The target is an acylphosphatase from an unclassified member of the Chlamydiota, and the sequence used here may be a single domain of the protein. The site is a helix together with the beta strand beside it, and the binder is a 113-residue nanobody.

Target sequence: MKKELHAIFKGCVQGVFFRATIVRHADNFPITGTVQNLSDGSVELYAQGEEATLLTFLNTITQNPGSARLTSVTHDLSEITTPLSSFQIKY

Starting nanobody: QVQLVESGGGLVQPGRSLRLSCAASGYSISYLNMAWYRQAPGKQRELVASITPEGSANYADSVKGRFTISRDNGKNTVYLQMNSLKPEDTAVYYCNVYLSEYWGQGTQVTVSS

The predicted pose of the binder on its target:
């Protein structure tokens, strides 16, 4: 059953190619979603797919953040209300 | 919503062992990096040990060789085996998803004569 992951990444996460890093990880998973810089300096991720896949994807990001330096990550799983057809950066 | 409950703490003499347990409910933690943290009075919370889904573990220098983190994905549970306990290990111990901001009640470990 497909779910939606919502995650917020805090730390040194903007201006360090972190959204591109997340997209590269996403290419290895059968997921859709968006990743976006927020005005408070954090990065917001929405991802849609199977629960196990979403949690593995999240773990992959936190293990391999590239040039980013993570200080905290929050996440939540919920039902999909608006299905997405691709994985892309939102500006 | 995942709930994490720590248990297994207590008062023990120096040199003894304790095993802490962290049981999860809500959804499976088998795909997540899990960690044990501790906080002694008047100090900041510190990472003690972490474990990947595949079982690779990392430890703080202060506990290497004495503590072992492990997981039982069938029981949705993470463990911390604490051997050769010292008074300096006295703290509240917390289990969490690595880097999560959520914190439970923890379990108190007191090492004292």
């Amino acid at each position: 059953m497909k779910k939606e992951l919502h995650a917020i990444f805090k730390g040194c996460v903007q201006g360090v190619f972190f959204r591109a890093t997340i997209v590269r990880h996403a290419d290895n998973f059968p997921i859709t979603g968006t990743v976006q810089n927020l005005s408070d300096g954090s990065v917001e991720l929405y991802a849609q797919g199977e629960e196990a896949t979403l949690l593995t994807f999240l773990n992959t990001i936190t293990q391999n953040p590239g040039s980013a330096r993570l200080t905290s990550v929050t996440h939540d799983l919920s039902e999909i209300t608006t299905p997405l057809s691709s994985f892309q950066i939102k500006y | 919503q995942v709930q994490l409950v720590e248990s297994g703490g207590g008062l023990v003499q120096p040199g003894r062992s304790l095993r802490l347990s962290c049981a999860a409910s809500g959804y499976s933690i088998s795909y997540l990096n899990m960690a044990w943290y501790r906080q002694a009075p008047g100090k900041q919370r510190e990472l003690v040990a972490s474990i990947t889904p595949e079982g690779s573990a990392n430890y703080a220098d202060s506990v290497k060789g004495r503590f072992t983190i492990s997981r039982d994905n069938g029981k949705n549970t993470v463990y911390l085996q604490m051997n050769s306990l010292k008074p300096e290990d006295t703290a509240v111990y917390y289990c969490n998803v690595y880097l999560s901001e959520y914190w439970g009640q923890g379990t108190q470990v007191t090492v004292s004569s």

Residues are numbered sequentially along each chain, not by an antibody scheme. Every structure and outcome here comes from prediction, and none has been measured.

The target's helix presents Ala52, Leu55, Asn59 and Gln63, while the strand runs from Leu70 to Leu77, with Lys10 nearby. In the starting model, the nanobody's CDR1 lies along the helix and reaches across to the strand, CDR2 touches the helix, and CDR3 meets the strand. Each step tests a substitution against the template, meaning the best design so far.

The first substitution to flag is Tyr31→Arg in CDR1, which is predicted to bind more loosely than the template. The tyrosine rests against the target's Ala52 and Leu55, whereas the arginine variant cannot be placed with confidence. A flexible, charged side chain is presumably a poor cover for this nonpolar patch.

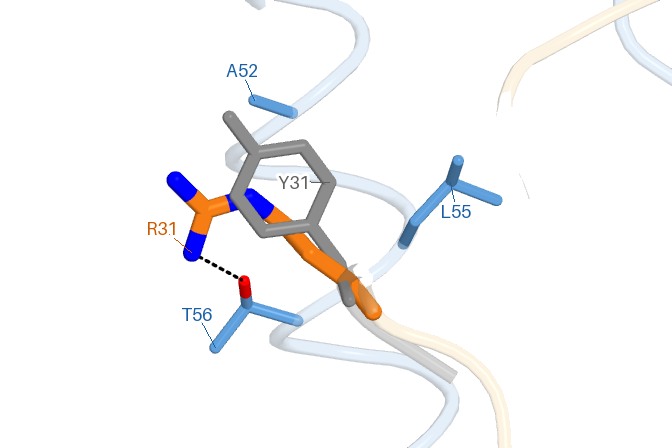
Tyr31→Arg beside target Ala52, Leu55 and Thr56, with the old side chain in gray, the new one in orange and target residues in blue. In every panel, a dashed line is a polar contact in that particular model; the text goes by what most predictions agree on, which may be fewer bonds.

The short version for Tyr27→Val, also in CDR1, is that predicted binding is much worse. Tyr27 bridges helix and strand, packing against the target's Leu55, His75 and Leu77 and hydrogen bonding to His75. Valine yields no reliable complex, perhaps because it has neither the reach nor the hydroxyl for that job.

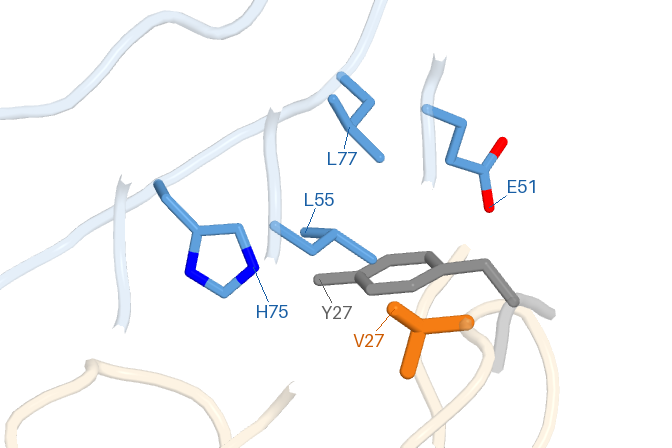
Tyr27→Val laid onto the earlier design's pose, near target Glu51, Leu55, His75 and Leu77.

With Asn33→Ser in CDR1, the binder is expected to outbind the template. Serine gives up the asparagine's packing against the target's Asn59 and Gln63, but keeps the hydrogen bonds to them, including the backbone bond to Asn59. In CDR3, Glu101 gains a backbone hydrogen bond with the target's Val73, while Leu99 stops packing on that residue. A smaller polar side chain may let the nanobody settle more comfortably. Ser33 joins the template.

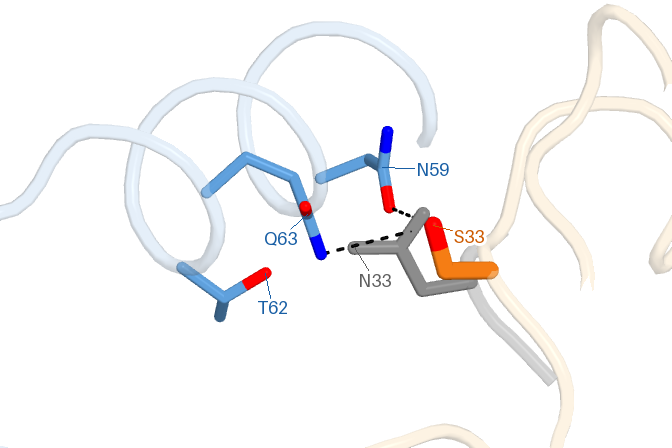
Asn33→Ser with target Asn59, Thr62 and Gln63.

The Tyr31→Asn variant's predicted affinity is far lower than the template's. The ring that lay on the target's Ala52 and Leu55 becomes a short polar amide, and no trustworthy pose emerges. An amide probably offers too little nonpolar surface here.

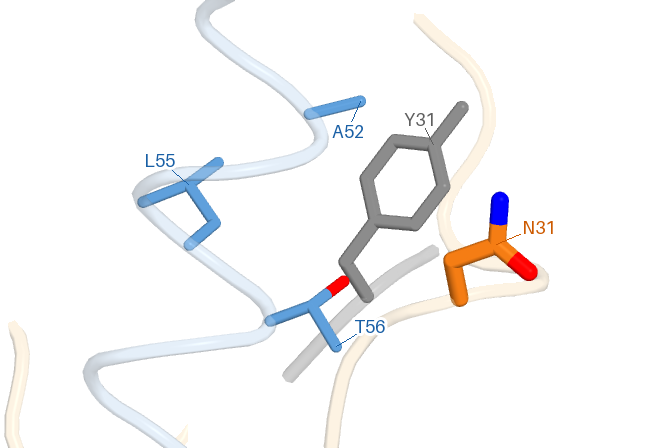
Tyr31→Asn beside target Ala52, Leu55 and Thr56.

Once Pro53→Asn is made in CDR2, the modelled interaction is weakened. Proline packs against the target's Asn59, and asparagine hydrogen bonds to it instead. A new hydrogen bond is not automatically a gain, since both partners must give up bonds to water. Losing proline's rigidity may also cost something.

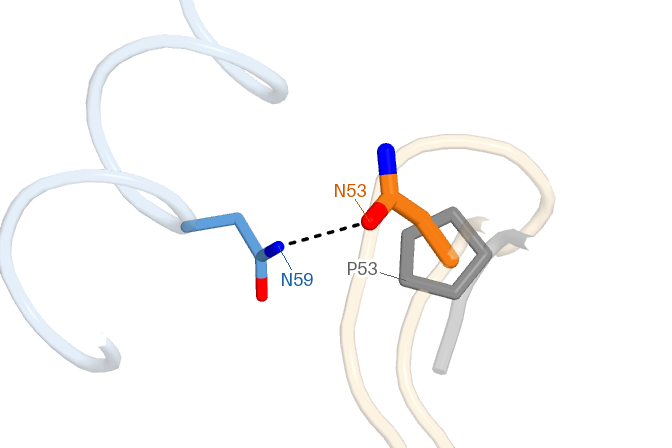
Pro53→Asn next to target Asn59.

Flagging Ser33→Ala next, we find a variant that is predicted to be far looser than the template. Serine hydrogen bonds to the target's Asn59 and Gln63, while the alanine variant has no dependable placement. Only a hydroxyl has been removed, which suggests that small size is not enough and that this position needs a hydrogen-bonding side chain.

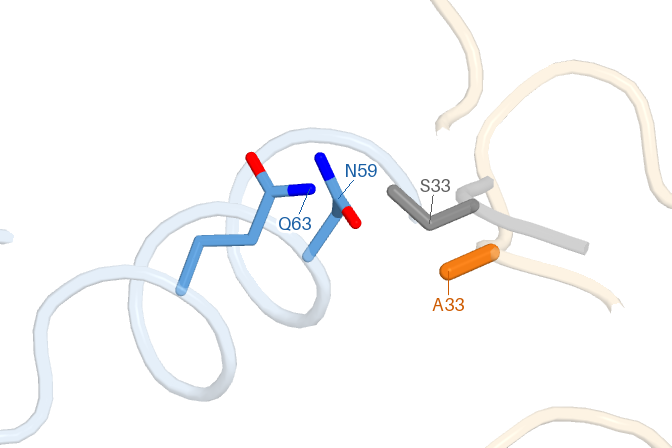
Ser33→Ala with target Asn59 and Gln63.

For Tyr31→Met, the short version is much worse predicted binding. Methionine is hydrophobic and might seem suited to the target's Ala52 and Leu55, yet the model finds no convincing way to dock it. The flat, rigid shape of tyrosine may matter as much as its nonpolar character.

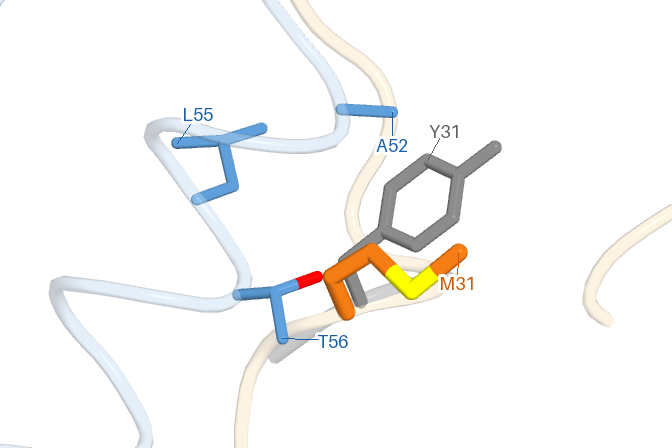
Tyr31→Met beside target Ala52, Leu55 and Thr56.

As long as Tyr31→Thr is included, the binder is predicted to fall far short of the template. Tyrosine's contact with the target's Ala52 and Leu55 gives way to an uncertain pose. Threonine has a hydroxyl too, but holds it close to the backbone and probably cannot cover the same surface.

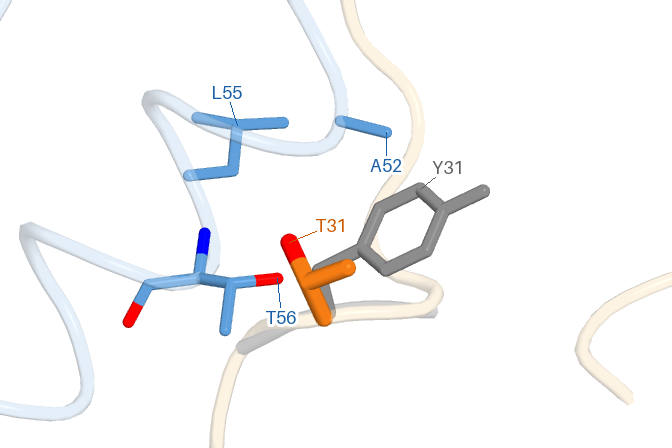
Tyr31→Thr laid onto the earlier design's pose, near target Ala52, Leu55 and Thr56.

Tyr31→Arg, now tested alongside Ser33, has a computed affinity far below the template's. As before, trading away the ring on the target's Ala52 and Leu55 leaves no reliable complex. Serine at 33 does not appear to make a charge at 31 acceptable.

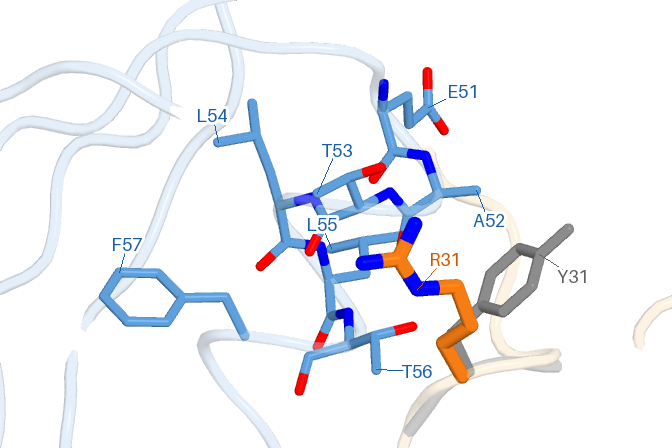
Tyr31→Arg laid onto the earlier design's pose, with the target stretch from Glu51 to Phe57.

Once Tyr27→Asp is made, the predicted interaction is badly undermined. Aspartate can accept hydrogen bonds, but it is probably too short and too polar to replace a ring lying against the target's Leu55, His75 and Leu77. Its charge may also sit poorly near the target's Glu51, though the variant's position is too uncertain to say.

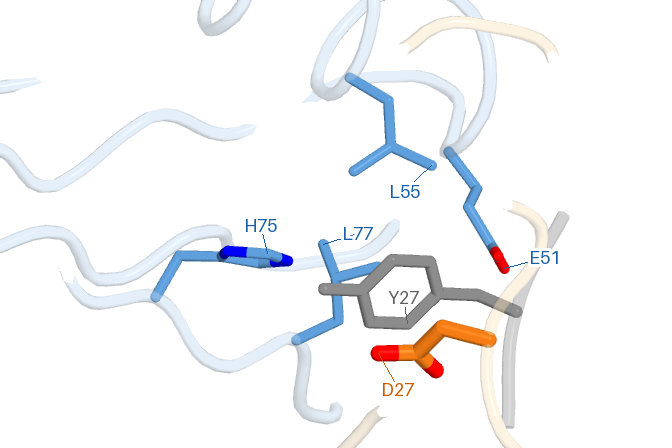
Tyr27→Asp laid onto the earlier design's pose, near target Glu51, Leu55, His75 and Leu77.

Next to flag is Ser33→Thr, which is predicted to be far tighter than the template. Threonine keeps the backbone and side-chain hydrogen bonding to the target's Asn59 but loses the bond to Gln63, so the contacts alone do not explain the gain. One possibility is that its extra methyl group restricts the side chain and holds the hydroxyl in a useful orientation. Thr33 replaces serine in the template.

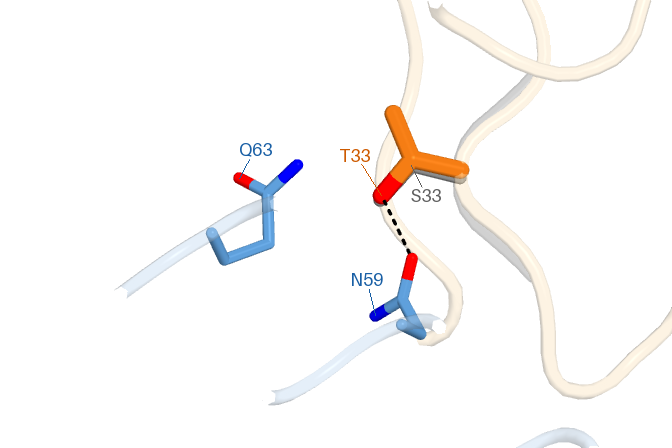
Ser33→Thr with target Asn59 and Gln63.

In short, Leu32→Phe in CDR1 is expected to make binding much worse. Leucine packs on the target's Leu55, and phenylalanine keeps that contact and adds His75, while Thr33 picks up a hydrogen bond to Gln63. However, Tyr27 loses the target's Leu77, and Glu101 loses its salt bridge to Lys10 and its backbone bond with Val73. The larger ring seems to nudge the nanobody off its hold on the strand, so always look beyond the substituted residue.

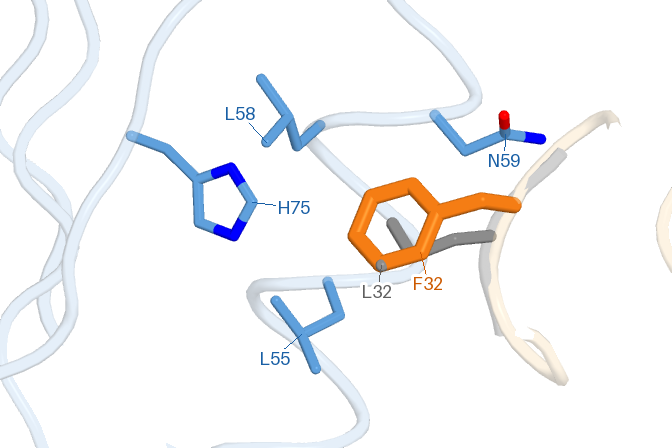
Leu32→Phe among target Leu55, Leu58, Asn59 and His75.

With Thr33→Asp included, the binder is expected to underperform the template by a wide margin. Threonine hydrogen bonds to the target's Asn59, whereas aspartate gives no credible docked structure. Asparagine, serine and threonine are all neutral and can donate a side-chain hydrogen bond. Aspartate normally cannot, and its charge may be costly to bury.

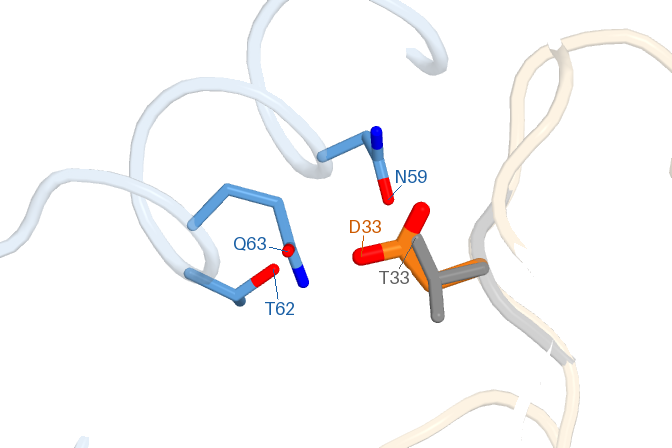
Thr33→Asp laid onto the earlier design's pose, near target Asn59, Thr62 and Gln63.

The Leu99→Asp variant, in CDR3, has a far lower predicted affinity than the template. In the current template, Leu99 packs against the target's Leu70 and Val73 and pairs with Val73 through a backbone hydrogen bond. With aspartate the pose becomes unreliable, plausibly because a carboxylate is ill suited to these hydrophobic neighbours.

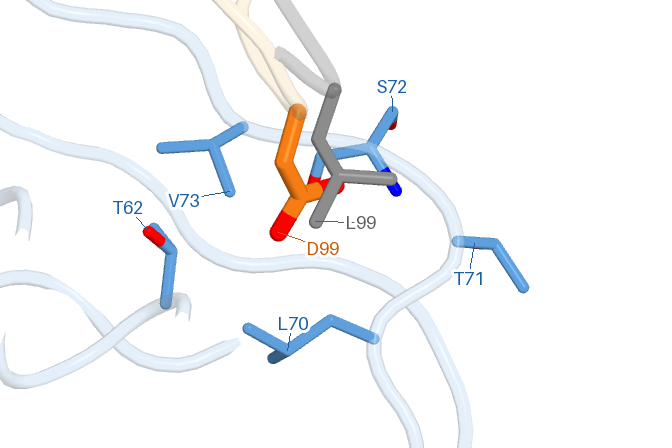
Leu99→Asp laid onto the earlier design's pose, near target Thr62 and Leu70 to Val73.

Once Leu99→Tyr is made, the computed interaction is greatly weakened. Tyrosine offers plenty of nonpolar surface, but the model cannot settle on a complex. The space by the target's Leu70 and Val73 may be too confined to take a ring while the backbones stay paired.

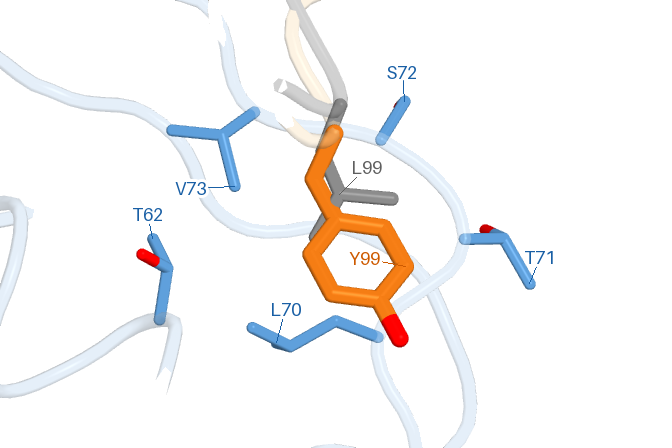
Leu99→Tyr near target Thr62 and Leu70 to Val73.

Tyr31→Ile is flagged by the prediction as far looser than the template. Isoleucine is bulky and hydrophobic, yet it too leaves the binder without a dependable position. Its branched shape presumably cannot reproduce the way tyrosine lies across the target's Ala52 and Leu55.

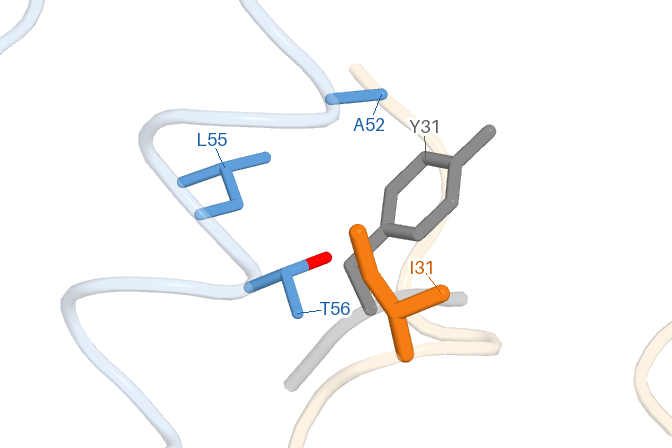
Tyr31→Ile beside target Ala52, Leu55 and Thr56.

The short version for Leu32→Tyr is much worse modelled binding. The new ring keeps leucine's contact with the target's Leu55 and also packs against and hydrogen bonds to His75. Thr33 gains contact with the target's Gln63, and Leu99 with Thr71. But Tyr27 loses its packing on Leu55 and all its contact with His75. The two tyrosines appear to compete for the same spot, and the newcomer's gains do not seem to repay the displacement.

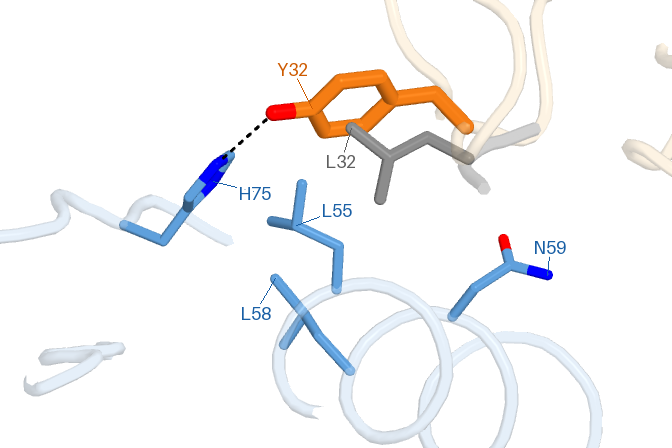
Leu32→Tyr among target Leu55, Leu58, Asn59 and His75.

As long as Val97→Gly is present in CDR3, the binder is predicted to trail far behind the template. Valine packs against the target's His75, and without its side chain no firm pose is found. Glycine also frees the backbone, so the cause could be the lost contact, a floppier CDR3, or both.

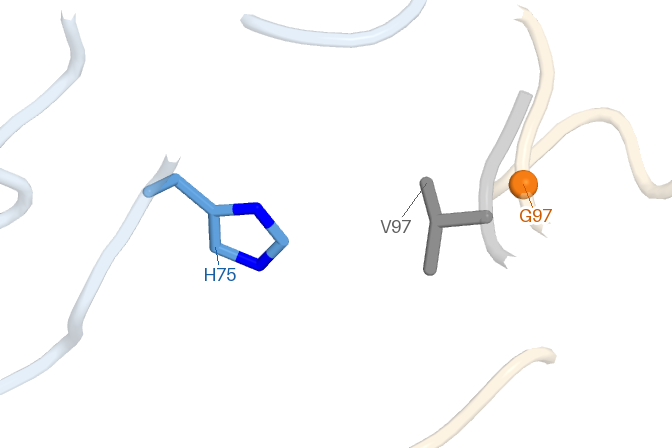
Val97→Gly next to target His75.

The Leu99→Ala variant's modelled affinity is far lower than the template's. Alanine could in principle keep the backbone bond with the target's Val73, but it has little to pack against Leu70 and Val73, and its placement is uncertain. Backbone pairing seems to need support from a well-fitted side chain.

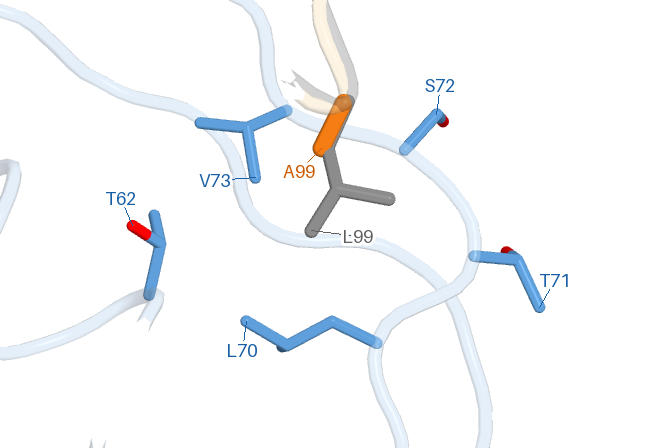
Leu99→Ala laid onto the earlier design's pose, near target Thr62 and Leu70 to Val73.

The best design overall differs from the start only by Asn33→Thr, reached by way of serine. It is predicted to bind far better than the starting nanobody, although confidence in its interface is only moderate.

Final nanobody: QVQLVESGGGLVQPGRSLRLSCAASGYSISYLTMAWYRQAPGKQRELVASITPEGSANYADSVKGRFTISRDNGKNTVYLQMNSLKPEDTAVYYCNVYLSEYWGQGTQVTVSS

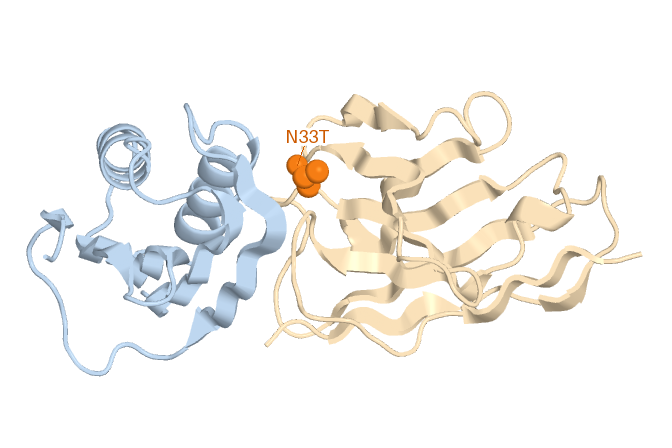
The whole final complex, with the target in pale blue, the binder in pale orange and the substituted Thr33 side chain as orange spheres.

The predictions favor a binder that holds helix and strand together. They favor tyrosine at binder position 27, spanning the target's Leu55, His75 and Leu77, and tyrosine at 31, over Ala52 and Leu55, although no other aromatic residue is tested at either. Between them, position 32 does best with leucine against Leu55. Facing the target's Asn59, they favor a small, neutral hydrogen-bonding side chain at 33, threonine above all, and proline over asparagine at 53.

Along the strand, the favored design has Val97 against the target's His75 and Leu99 against Leu70 and Val73, with Leu99 and Glu101 both making backbone bonds to Val73. Glu101 also forms a salt bridge to the target's Lys10 and a hydrogen bond to Ser72, but it is never substituted, so its importance is inferred. The predictions disfavor charges at 27, 31, 33 and 99, nonaromatic replacements for Tyr27 and Tyr31, rings at 32 and 99, and trimming 33, 97 or 99 down to alanine or glycine.